# Reading a Two-Helix Binder Against RsfS, Residue by Residue

The target was the ribosomal silencing factor RsfS from Bacillota, a protein that binds the large ribosomal subunit and hinders its joining with the small one. The binder was a 64-residue minibinder. All structures and outcomes here were computed, and none has been tested at the bench.

Target sequence: MEVKQKAALIYNAIEDKKGSRISVLDISGISVMADYFVIADAENNNQLQAIADNVEEQMMKNGNHCRVEGKSESGWVLLDFGDIIVHIFNKEDRLFYDLERLWRDAISVSKEQLGIKEAAL

Starting design: MSEREIEILSFIRTKEGLLEIYESKLKKFKEAGDPEDANNIPLLEDMISRLKKMIAEHKEELKQ

Computed backbone of the complex, before any changes:
């Protein structure tokens, strides 16, 4: 599975559980540790857990194993797929709104670049 | 080296890469002293602390 296909699957799994402010970042120019970061918000710790569970489940169905780090009650969970690192934050932690500043040196990857179709309304 | 050991080493390498990025950003934010960066300092400190704990746990896992 190509990295963009993995990112699209992760994006959709987060969106399916109503995750918000989903960012896909190309960090290959910053570090060799991974190709992409995927960053998203959850409204609360229960939703954070639901998002993390769905991302892990959908990826495993496609043969992608991960290590899940952190606890949803701590407000931050990390899913390590190797080439993609997923960060899920509880948005009630006031610090999240500055994540765009934290990652301003990364290259954003759009939904169109991932091949994700806009939902029909 | 077993498939399990290779996988654990990969997780350590990932977290060490994250630490390098986050410690560099933390140092930069503290040195600049920009009020707009103030909210990111406690976030970075917390993320770094958790990453160090995760690495330590992975290293213990390798010793099994």
């Amino acid at each position: 599975m190509e990295v963009k296909q993995k990112a699209a699957l992760i994006y959709n799994a987060i969106e399916d559980k109503k995750g918000s402010r989903i960012s896909v970042l190309d960090i290959s120019g910053i570090s060799v540790m991974a190709d992409y970061f995927v960053i998203a918000d959850a409204e609360n710790n229960n939703q954070l857990q639901a998002i993390a569970d769905n991302v892990e489940e959908q990826m495993m169905k496609n043969g992608n194993h991960c290590r899940v780090e952190g606890k949803s009650e701590s407000g931050w969970v990390l899913l390590d797929f190797g080439d993609i690192i997923v960060h899920i934050f509880n948005k009630e932690d006031r610090l999240f709104y500055d994540l765009e500043r934290l990652w301003r040196d990364a290259i954003s990857v759009s939904k169109e670049q991932l091949g994700i179709k806009e939902a029909a309304l | 080296m077993s498939e399990r050991e290779i996988e654990i080493l990969s997780f350590i390498r990932t977290k060490e890469g994250l630490l390098e990025i986050y410690e560099s950003k933390l140092k930069k934010f503290k040195e600049a002293g920009d009020p707009e960066d103030a909210n990111n300092i406690p976030l970075l400190e917390d993320m770094i602390s958790r990453l160090k704990k995760m690495i330590a746990e992975h290293k213990e896992e390798l010793k099994q």

The starting design placed two helices, joined by a short loop, across a surface that mixed greasy and charged patches. On helix 1, Leu18 sat against target Met33 and Phe37, Ile21 lay near target Trp103, and Lys15 and Lys25 paired with target acids. Around the loop and the start of helix 2, Asp34, Glu36 and Asp37 faced target Arg101. Farther along helix 2, Leu44 covered target Leu102, while Met47, Arg50 and Leu51 lined target Trp76. His58 and Glu61 reached target Arg67 near the end. This was the first current lead.

## 1. Round 1: positions 11, 36 and 37

The mutations were Phe11Ile, Glu36Gln and Asp37Pro. The combined variant probably bound the target much worse than the current lead, which stayed in place. Phe11, on helix 1, had rested on target Arg67 and Asp80; Glu36 and Asp37, opening helix 2, had both formed salt bridges with target Arg101. The model found no trustworthy placement for the variant, so there were no new contacts to compare. Losing two negative charges opposite an arginine may have contributed.

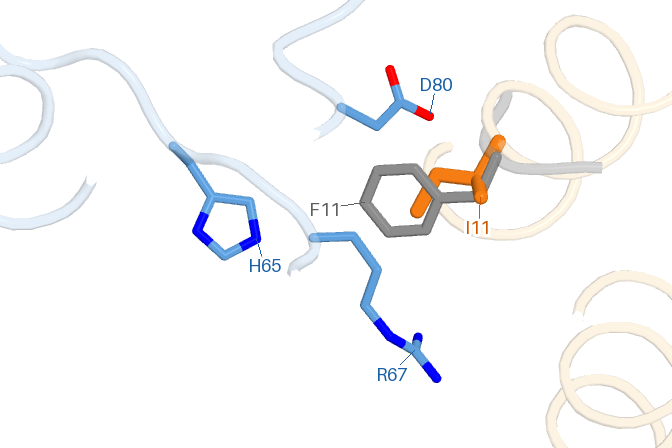
Phe11Ile laid onto the earlier design's pose, near target His65, Arg67 and Asp80, with the old side chain gray, the new one orange and the target's residues blue. The close-ups each come from a single predicted structure, whose polar contacts are dashed; some don't hold up in repeat predictions, and the text doesn't count them.

## 2. Round 2: position 21

The mutation was Ile21Met, alone. Predicted affinity: an improvement over the current lead, so Met21 was carried forward. Ile21, midway along helix 1, had touched target Ile30, Ser31 and Trp103. Met21 kept Trp103 and exchanged the other two for target Phe37. Nearby, Tyr22 gained contact with target His87, and Arg50 with target Ser74. Methionine's longer, greasy side chain probably suited the aromatic pair.

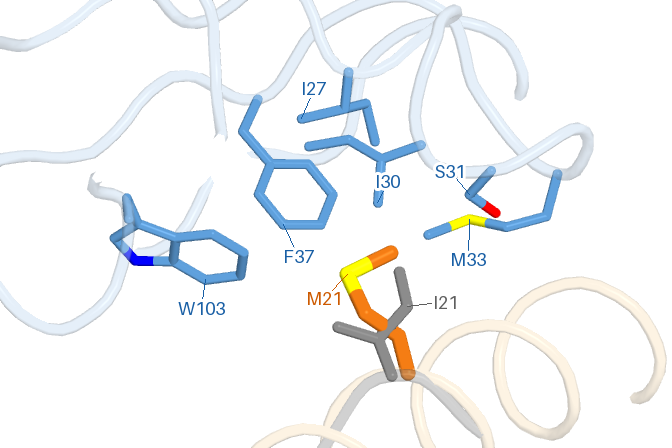
Ile21Met beside target Ile27, Ile30, Ser31, Met33, Phe37 and Trp103.

## 3. Round 3: positions 18, 43 and 51

Leu18Tyr, Leu43Glu and Leu51Lys together were predicted to weaken binding severely, and the current lead stood. Leu18 had filled the space by target Met33 and Phe37, Leu43 had covered target Arg94 and Tyr97, and Leu51 had lain on target Trp76. The variant gave no reliable pose. Two of the three changes put a charge where a greasy side chain had been, a plausible cause, though the round could not separate them.

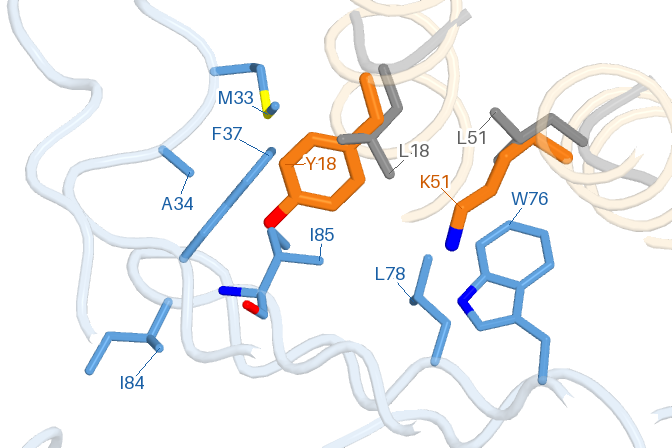
Leu18Tyr and Leu51Lys laid onto the earlier design's pose, near target Met33, Ala34, Phe37, Trp76, Leu78, Ile84 and Ile85.

## 4. Round 4: positions 11, 23 and 50

The mutations were Phe11Tyr, Glu23Gln and Arg50Gln. The variant probably bound about as well as the current lead, and was not carried forward. Tyr11 kept target Arg67 and added Asp80; position 23 had no steady contact either way. Arg50 had hydrogen-bonded to target Ser74, at both its side chain and its backbone, and had lain on Trp76, but it also sat close to target Arg94. Gln50 kept only Trp76. Relief from the like charge may have offset the lost hydrogen bonds.

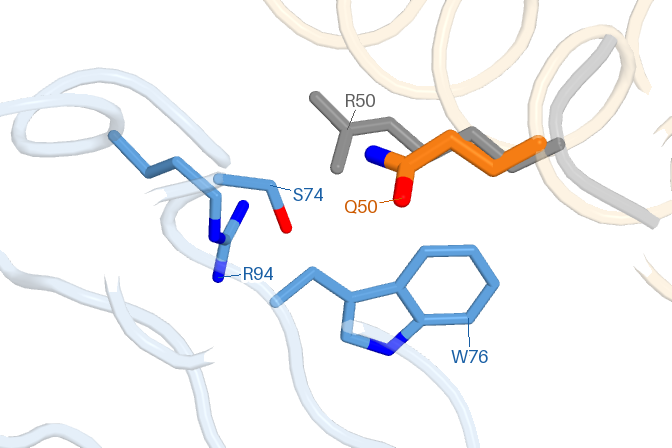
Arg50Gln beside target Ser74, Trp76 and Arg94.

## 5. Round 5: positions 37, 40 and 50

The mutations were Asp37Glu, Asn40Asp and Arg50Leu. Predicted affinity: a steep decline from the current lead, which was kept. Asp37 had paired with target Arg101 and Arg104, Asn40 had hydrogen-bonded to the backbone of target Asp98, and Arg50 had held Ser74 and Trp76. No dependable pose emerged. Asn40Asp set a negative charge beside target Asp98, so repulsion there may have played a part.

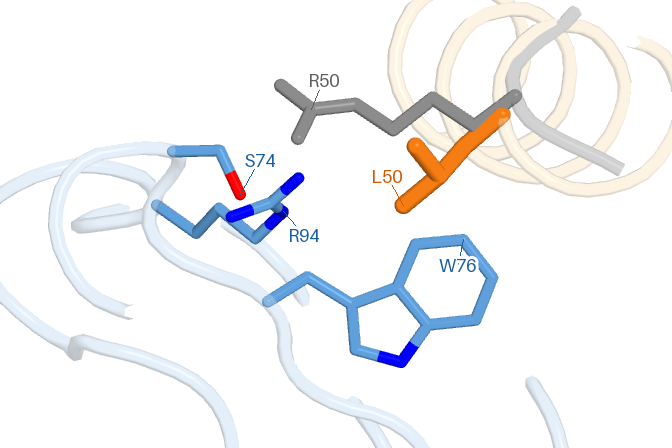
Arg50Leu laid onto the earlier design's pose, near target Ser74, Trp76 and Arg94.

## 6. Round 6: positions 25, 43 and 44

Lys25Gln, Leu43Ala and Leu44His together were predicted to weaken binding, and the current lead remained. Gln25 kept the hydrogen bond to the backbone of target Leu102 but lost the salt bridge with target Asp105. Ala43 gave up target Arg94 and Tyr97 for a glancing touch on Leu95, while His44 still covered target Leu102. Elsewhere, Asn39 lost its hydrogen bond to the backbone of target Phe96. The missing charge pair and the smaller side chain at 43 probably both cost something, in unknown proportions.

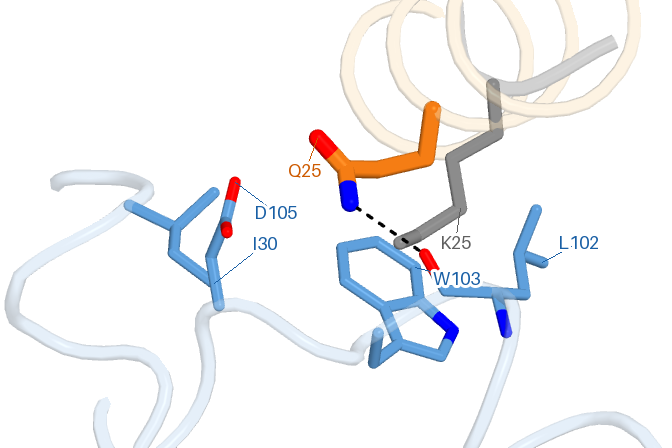
Lys25Gln beside target Ile30, Leu102, Trp103 and Asp105.

## 7. Round 7: position 58

The mutation was His58Phe, alone. This variant probably bound the target much worse, so His58 stayed in the current lead. Near the end of helix 2, His58 had hydrogen-bonded to target Arg67 and Glu69 while resting on Arg67. With phenylalanine, the model could not commit to a pose. Phenylalanine's side chain cannot hydrogen-bond, which likely matters between two charged residues.

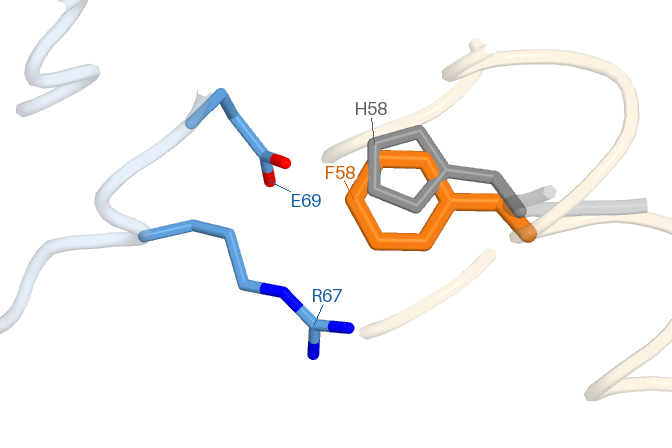
His58Phe beside target Arg67 and Glu69.

## 8. Round 8: positions 39, 50 and 54

The mutations were Asn39Gly, Arg50Gln and Met54Phe. Predicted affinity: an improvement over the current lead, and all three were carried forward. Gly39 lost the hydrogen bond to the backbone of target Phe96, and Gln50 kept Trp76 but not Ser74. Met54 had touched only target Glu69; Phe54 covered Glu69, Gly70 and Trp76. Leu18 also gained target Leu78. The broader aromatic side chain at 54 may have outweighed the losses, but the mutations were not tested apart.

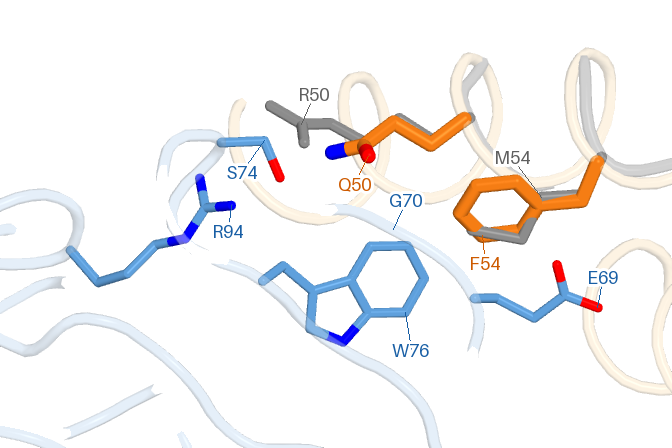
Arg50Gln and Met54Phe beside target Glu69, Gly70, Ser74, Trp76 and Arg94.

## 9. Round 9: positions 11, 16 and 42

Phe11Ala, Glu16Lys and Pro42Ala together were predicted to improve binding, and they joined the current lead. Ala11 still touched target Arg67, and Glu7, one helical turn earlier, gained a salt bridge with that same arginine. Positions 16 and 42 had no steady target contact before or after. There were losses too, including the salt bridge between Glu36 and target Arg101. The smaller side chain at 11 may have given Glu7 room, though the contacts leave the other two mutations unexplained.

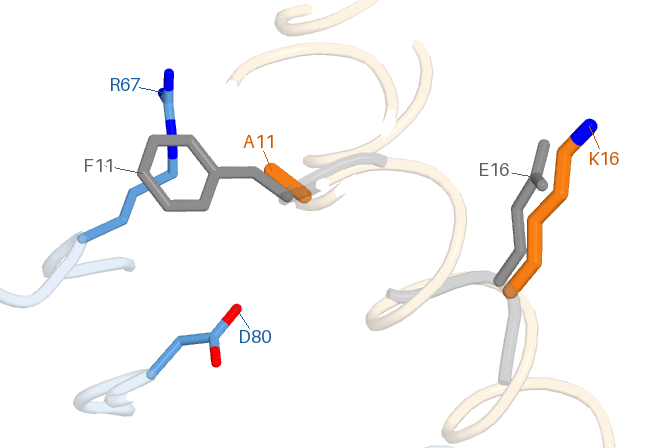
Phe11Ala and Glu16Lys beside target Arg67 and Asp80.

## 10. Round 10: positions 37, 44 and 50

The mutations were Asp37Tyr, Leu44Ser and Gln50Lys. The variant probably bound much worse than the current lead, which was retained. Asp37 had paired with target Arg101, Leu44 had covered target Leu102, and Gln50 had lain on target Trp76. The variant's placement was too uncertain to read. Removing the negative charge facing Arg101 is one likely contributor among three candidates.

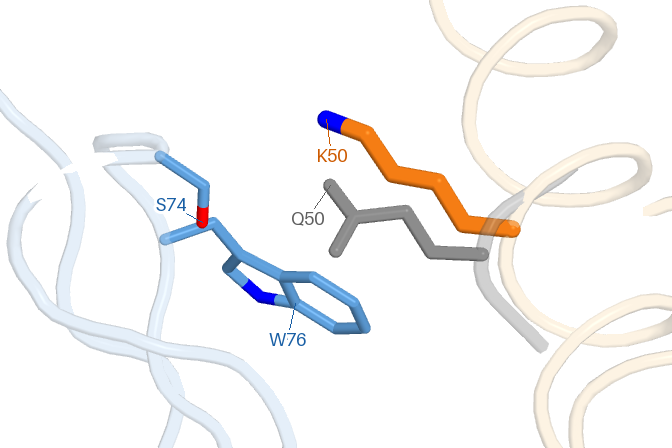
Gln50Lys beside target Ser74 and Trp76.

## 11. Round 11: positions 8, 40 and 50

The mutations were Ile8Leu, Asn40Phe and Gln50Arg. Predicted affinity: a steep decline from the current lead, which did not change. Ile8 had only grazed target Arg67. Asn40 had touched target Tyr97 and hydrogen-bonded to the backbone of Asp98, a bond phenylalanine's side chain cannot make; that loss may have counted. Gln50Arg restored a residue that earlier leads had carried, so it was not an obvious culprit alone. Again no credible pose was available.

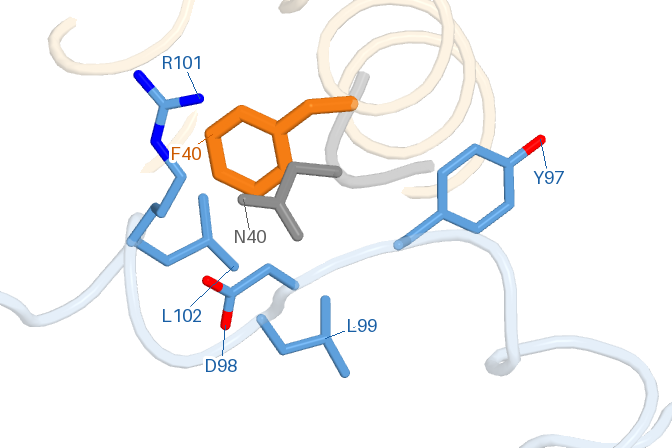
Asn40Phe beside target Tyr97, Asp98, Leu99, Arg101 and Leu102.

## 12. Round 12: positions 13, 43 and 46

Arg13Ala, Leu43Gln and Asp46Gly together were predicted to weaken binding severely, leaving the current lead as it was. Position 13 touched nothing steadily before or after. Leu43 had packed against target Phe89, Arg94 and Tyr97; Gln43 made only fleeting contacts there. Asp46 had formed a salt bridge with target Arg94, and Gly46 had no side chain to replace it. Asn40 also lost its hydrogen bond to the backbone of Asp98. The weaker hold around Arg94 probably mattered, with the blame shared between 43 and 46.

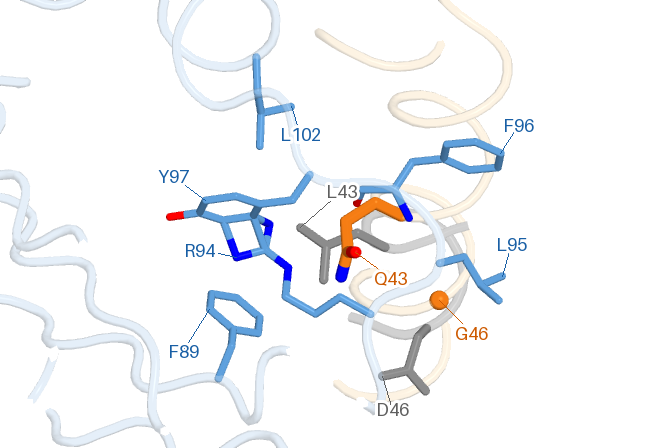
Leu43Gln and Asp46Gly beside target Arg94, Phe89, Leu95, Phe96, Tyr97 and Leu102.

## 13. Round 13: positions 7, 18 and 44

The mutations were Glu7Asp, Leu18Lys and Leu44Tyr. This variant probably bound the target much worse, and the current lead held. Glu7 had paired with target Arg67, Leu18 had nestled among target Met33, Phe37 and Leu78, and Leu44 had covered Leu102. The model offered no firm pose. A charged lysine among those greasy residues is a reasonable suspect, though not an isolated one.

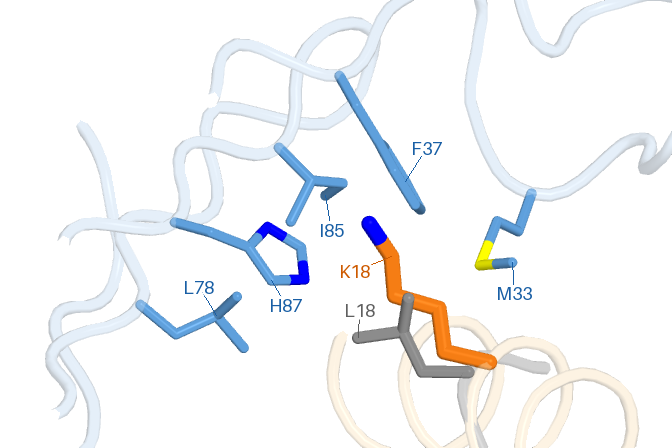
Leu18Lys laid onto the earlier design's pose, near target Met33, Phe37, Leu78, Ile85 and His87.

## 14. Round 14: positions 44, 50 and 58

The mutations were Leu44Val, Gln50Val and His58Phe. Predicted affinity: a steep decline from the current lead, which was kept. Leu44 had rested on target Leu102, Gln50 on Trp76, and His58 on Arg67 with a hydrogen bond to Glu69. No settled pose came back. His58Phe had fared just as badly alone on an earlier lead, so the lost hydrogen bond may explain much of this; the effect of the two valines stayed hidden.

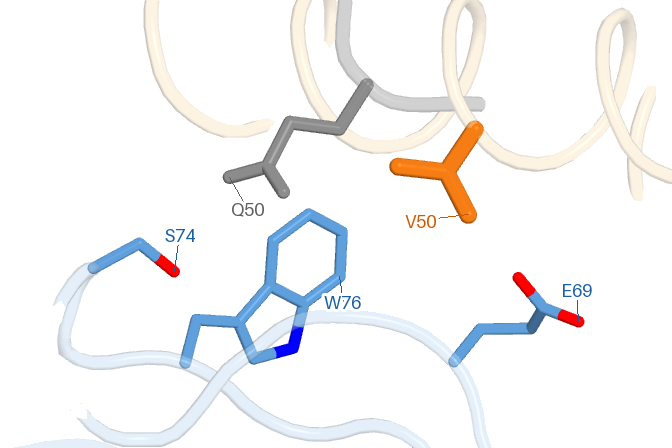
Gln50Val beside target Glu69, Ser74 and Trp76.

## 15. Round 15: positions 40, 44 and 50

Asn40Tyr, Leu44Asn and Gln50Leu together were predicted to weaken binding severely, and none was adopted. Asn40 had joined target Tyr97 and the backbone of Asp98, Leu44 had covered Leu102, and Gln50 had lain on Trp76. The variant's pose could not be trusted. Leu44Asn placed a polar group against a greasy leucine, which may have hurt, but the three effects could not be told apart.

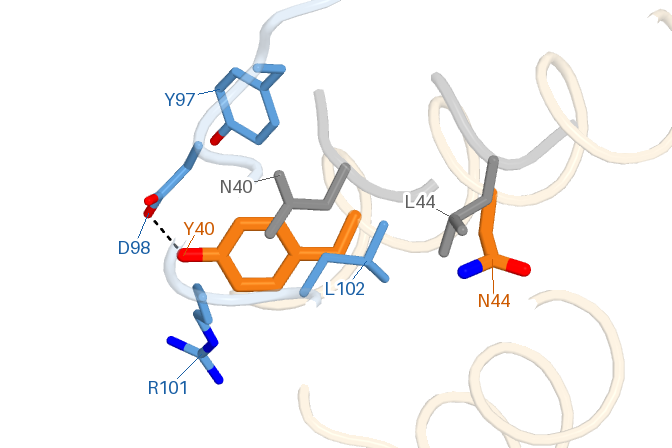
Asn40Tyr and Leu44Asn beside target Tyr97, Asp98, Arg101 and Leu102.

## 16. Round 16: position 43

The mutation was Leu43Glu, alone. The variant probably bound much worse than the current lead, so Leu43 stayed. Glu43 did form a salt bridge with target Arg94, but it lost target Phe89 and Tyr97. Lys15 and Leu18 also let go of target Leu78, and Asn40 of Tyr97. One new charge pair apparently did not repay the greasy contact given up.

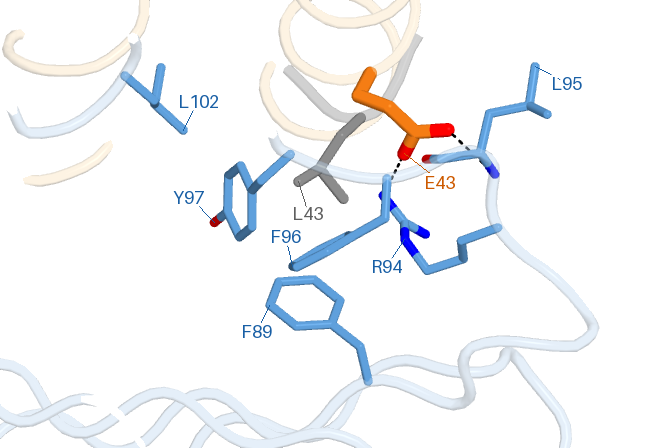
Leu43Glu beside target Phe89, Arg94, Leu95, Phe96, Tyr97 and Leu102.

## 17. Round 17: positions 24, 38 and 53

The mutations were Ser24Asn, Ala38Glu and Lys53Glu. Predicted affinity: an improvement over the current lead, and all three were carried forward. Glu38 gained contact with target Leu95, where Ala38 had none; positions 24 and 53 had no steady contact before or after. Leu18 added target Ile85 and Phe29 added Arg101, while Thr14 lost Asp80. These modest shifts do not clearly explain the gain.

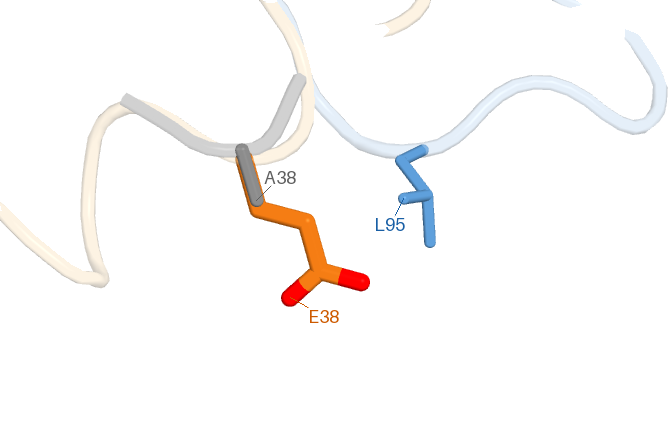
Ala38Glu beside target Leu95.

## 18. Round 18: positions 29, 46 and 51

Phe29Tyr, Asp46Glu and Leu51Ala together were predicted to weaken binding severely, and the current lead was unchanged. Phe29, near the end of helix 1, had covered target Arg101 and Leu102; Asp46 had paired with target Arg94; Leu51 had lain on target Trp76. The variant had no convincing pose. Alanine's smaller surface beside Trp76 may have contributed, but the other two changes were subtle and cannot be ruled out.

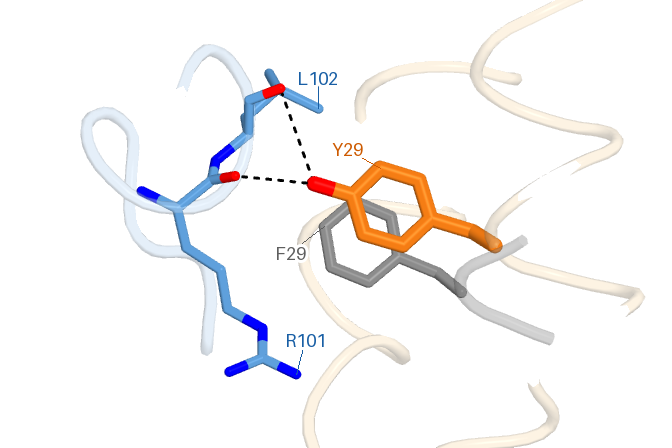
Phe29Tyr beside target Arg101 and Leu102.

## The final design

The lead from Round 17 was the overall best, predicted to bind far better than the starting design, with a confidently modelled interface.

Final design: MSEREIEILSAIRTKKGLLEMYENKLKKFKEAGDPEDEGNIALLEDMISQLKEFIAEHKEELKQ

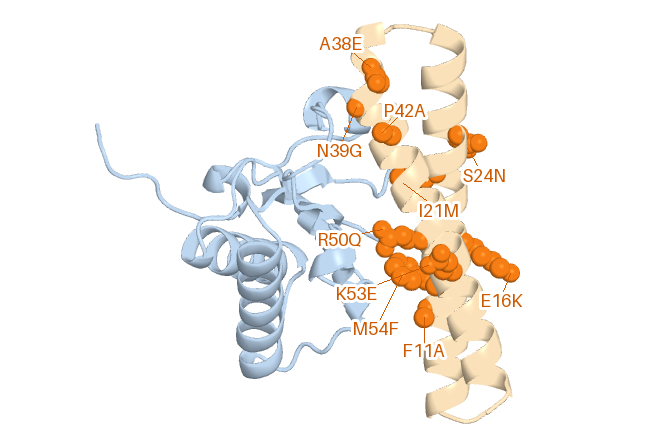
The whole final complex, with the target pale blue, the binder pale orange and the side chains that differ from the start shown as orange spheres.

## What this target wants from a binder

The predictions favor greasy side chains at the center of both helices. Position 43 gave the clearest lesson: leucine covered target Phe89, Arg94 and Tyr97, and glutamate alone was predicted much worse despite its salt bridge. Alanine and glutamine there also appeared in losing sets. Met21 was favored on its own evidence, beside target Phe37. Leucines at 18, 44 and 51 looked valuable because every set replacing them fared worse, but none was tested alone. Phe54, which spread over target Trp76, arrived in a favorable set.

Polar positions needed particular partners. His58 should stay, since phenylalanine alone was predicted much worse beside target Arg67 and Glu69. Asn40 seemed suited to the backbone of target Asp98; aspartate, phenylalanine and tyrosine all came in failing sets. Acids suited the target's arginines: Glu7 and Glu61 at Arg67, Asp34 and Asp37 at Arg101, Asp46 at Arg94. Lys15 and Lys25 answered target acids in turn. The support for these charges is mostly their contacts, as no round isolated them.

Some positions were forgiving. Position 11 accepted tyrosine without predicted loss and alanine within a favorable set, and position 50 worked as arginine or glutamine, while lysine, leucine and valine there appeared only in failing sets. The main things to avoid are charges in the greasy center and greasy replacements where a hydrogen bond is needed.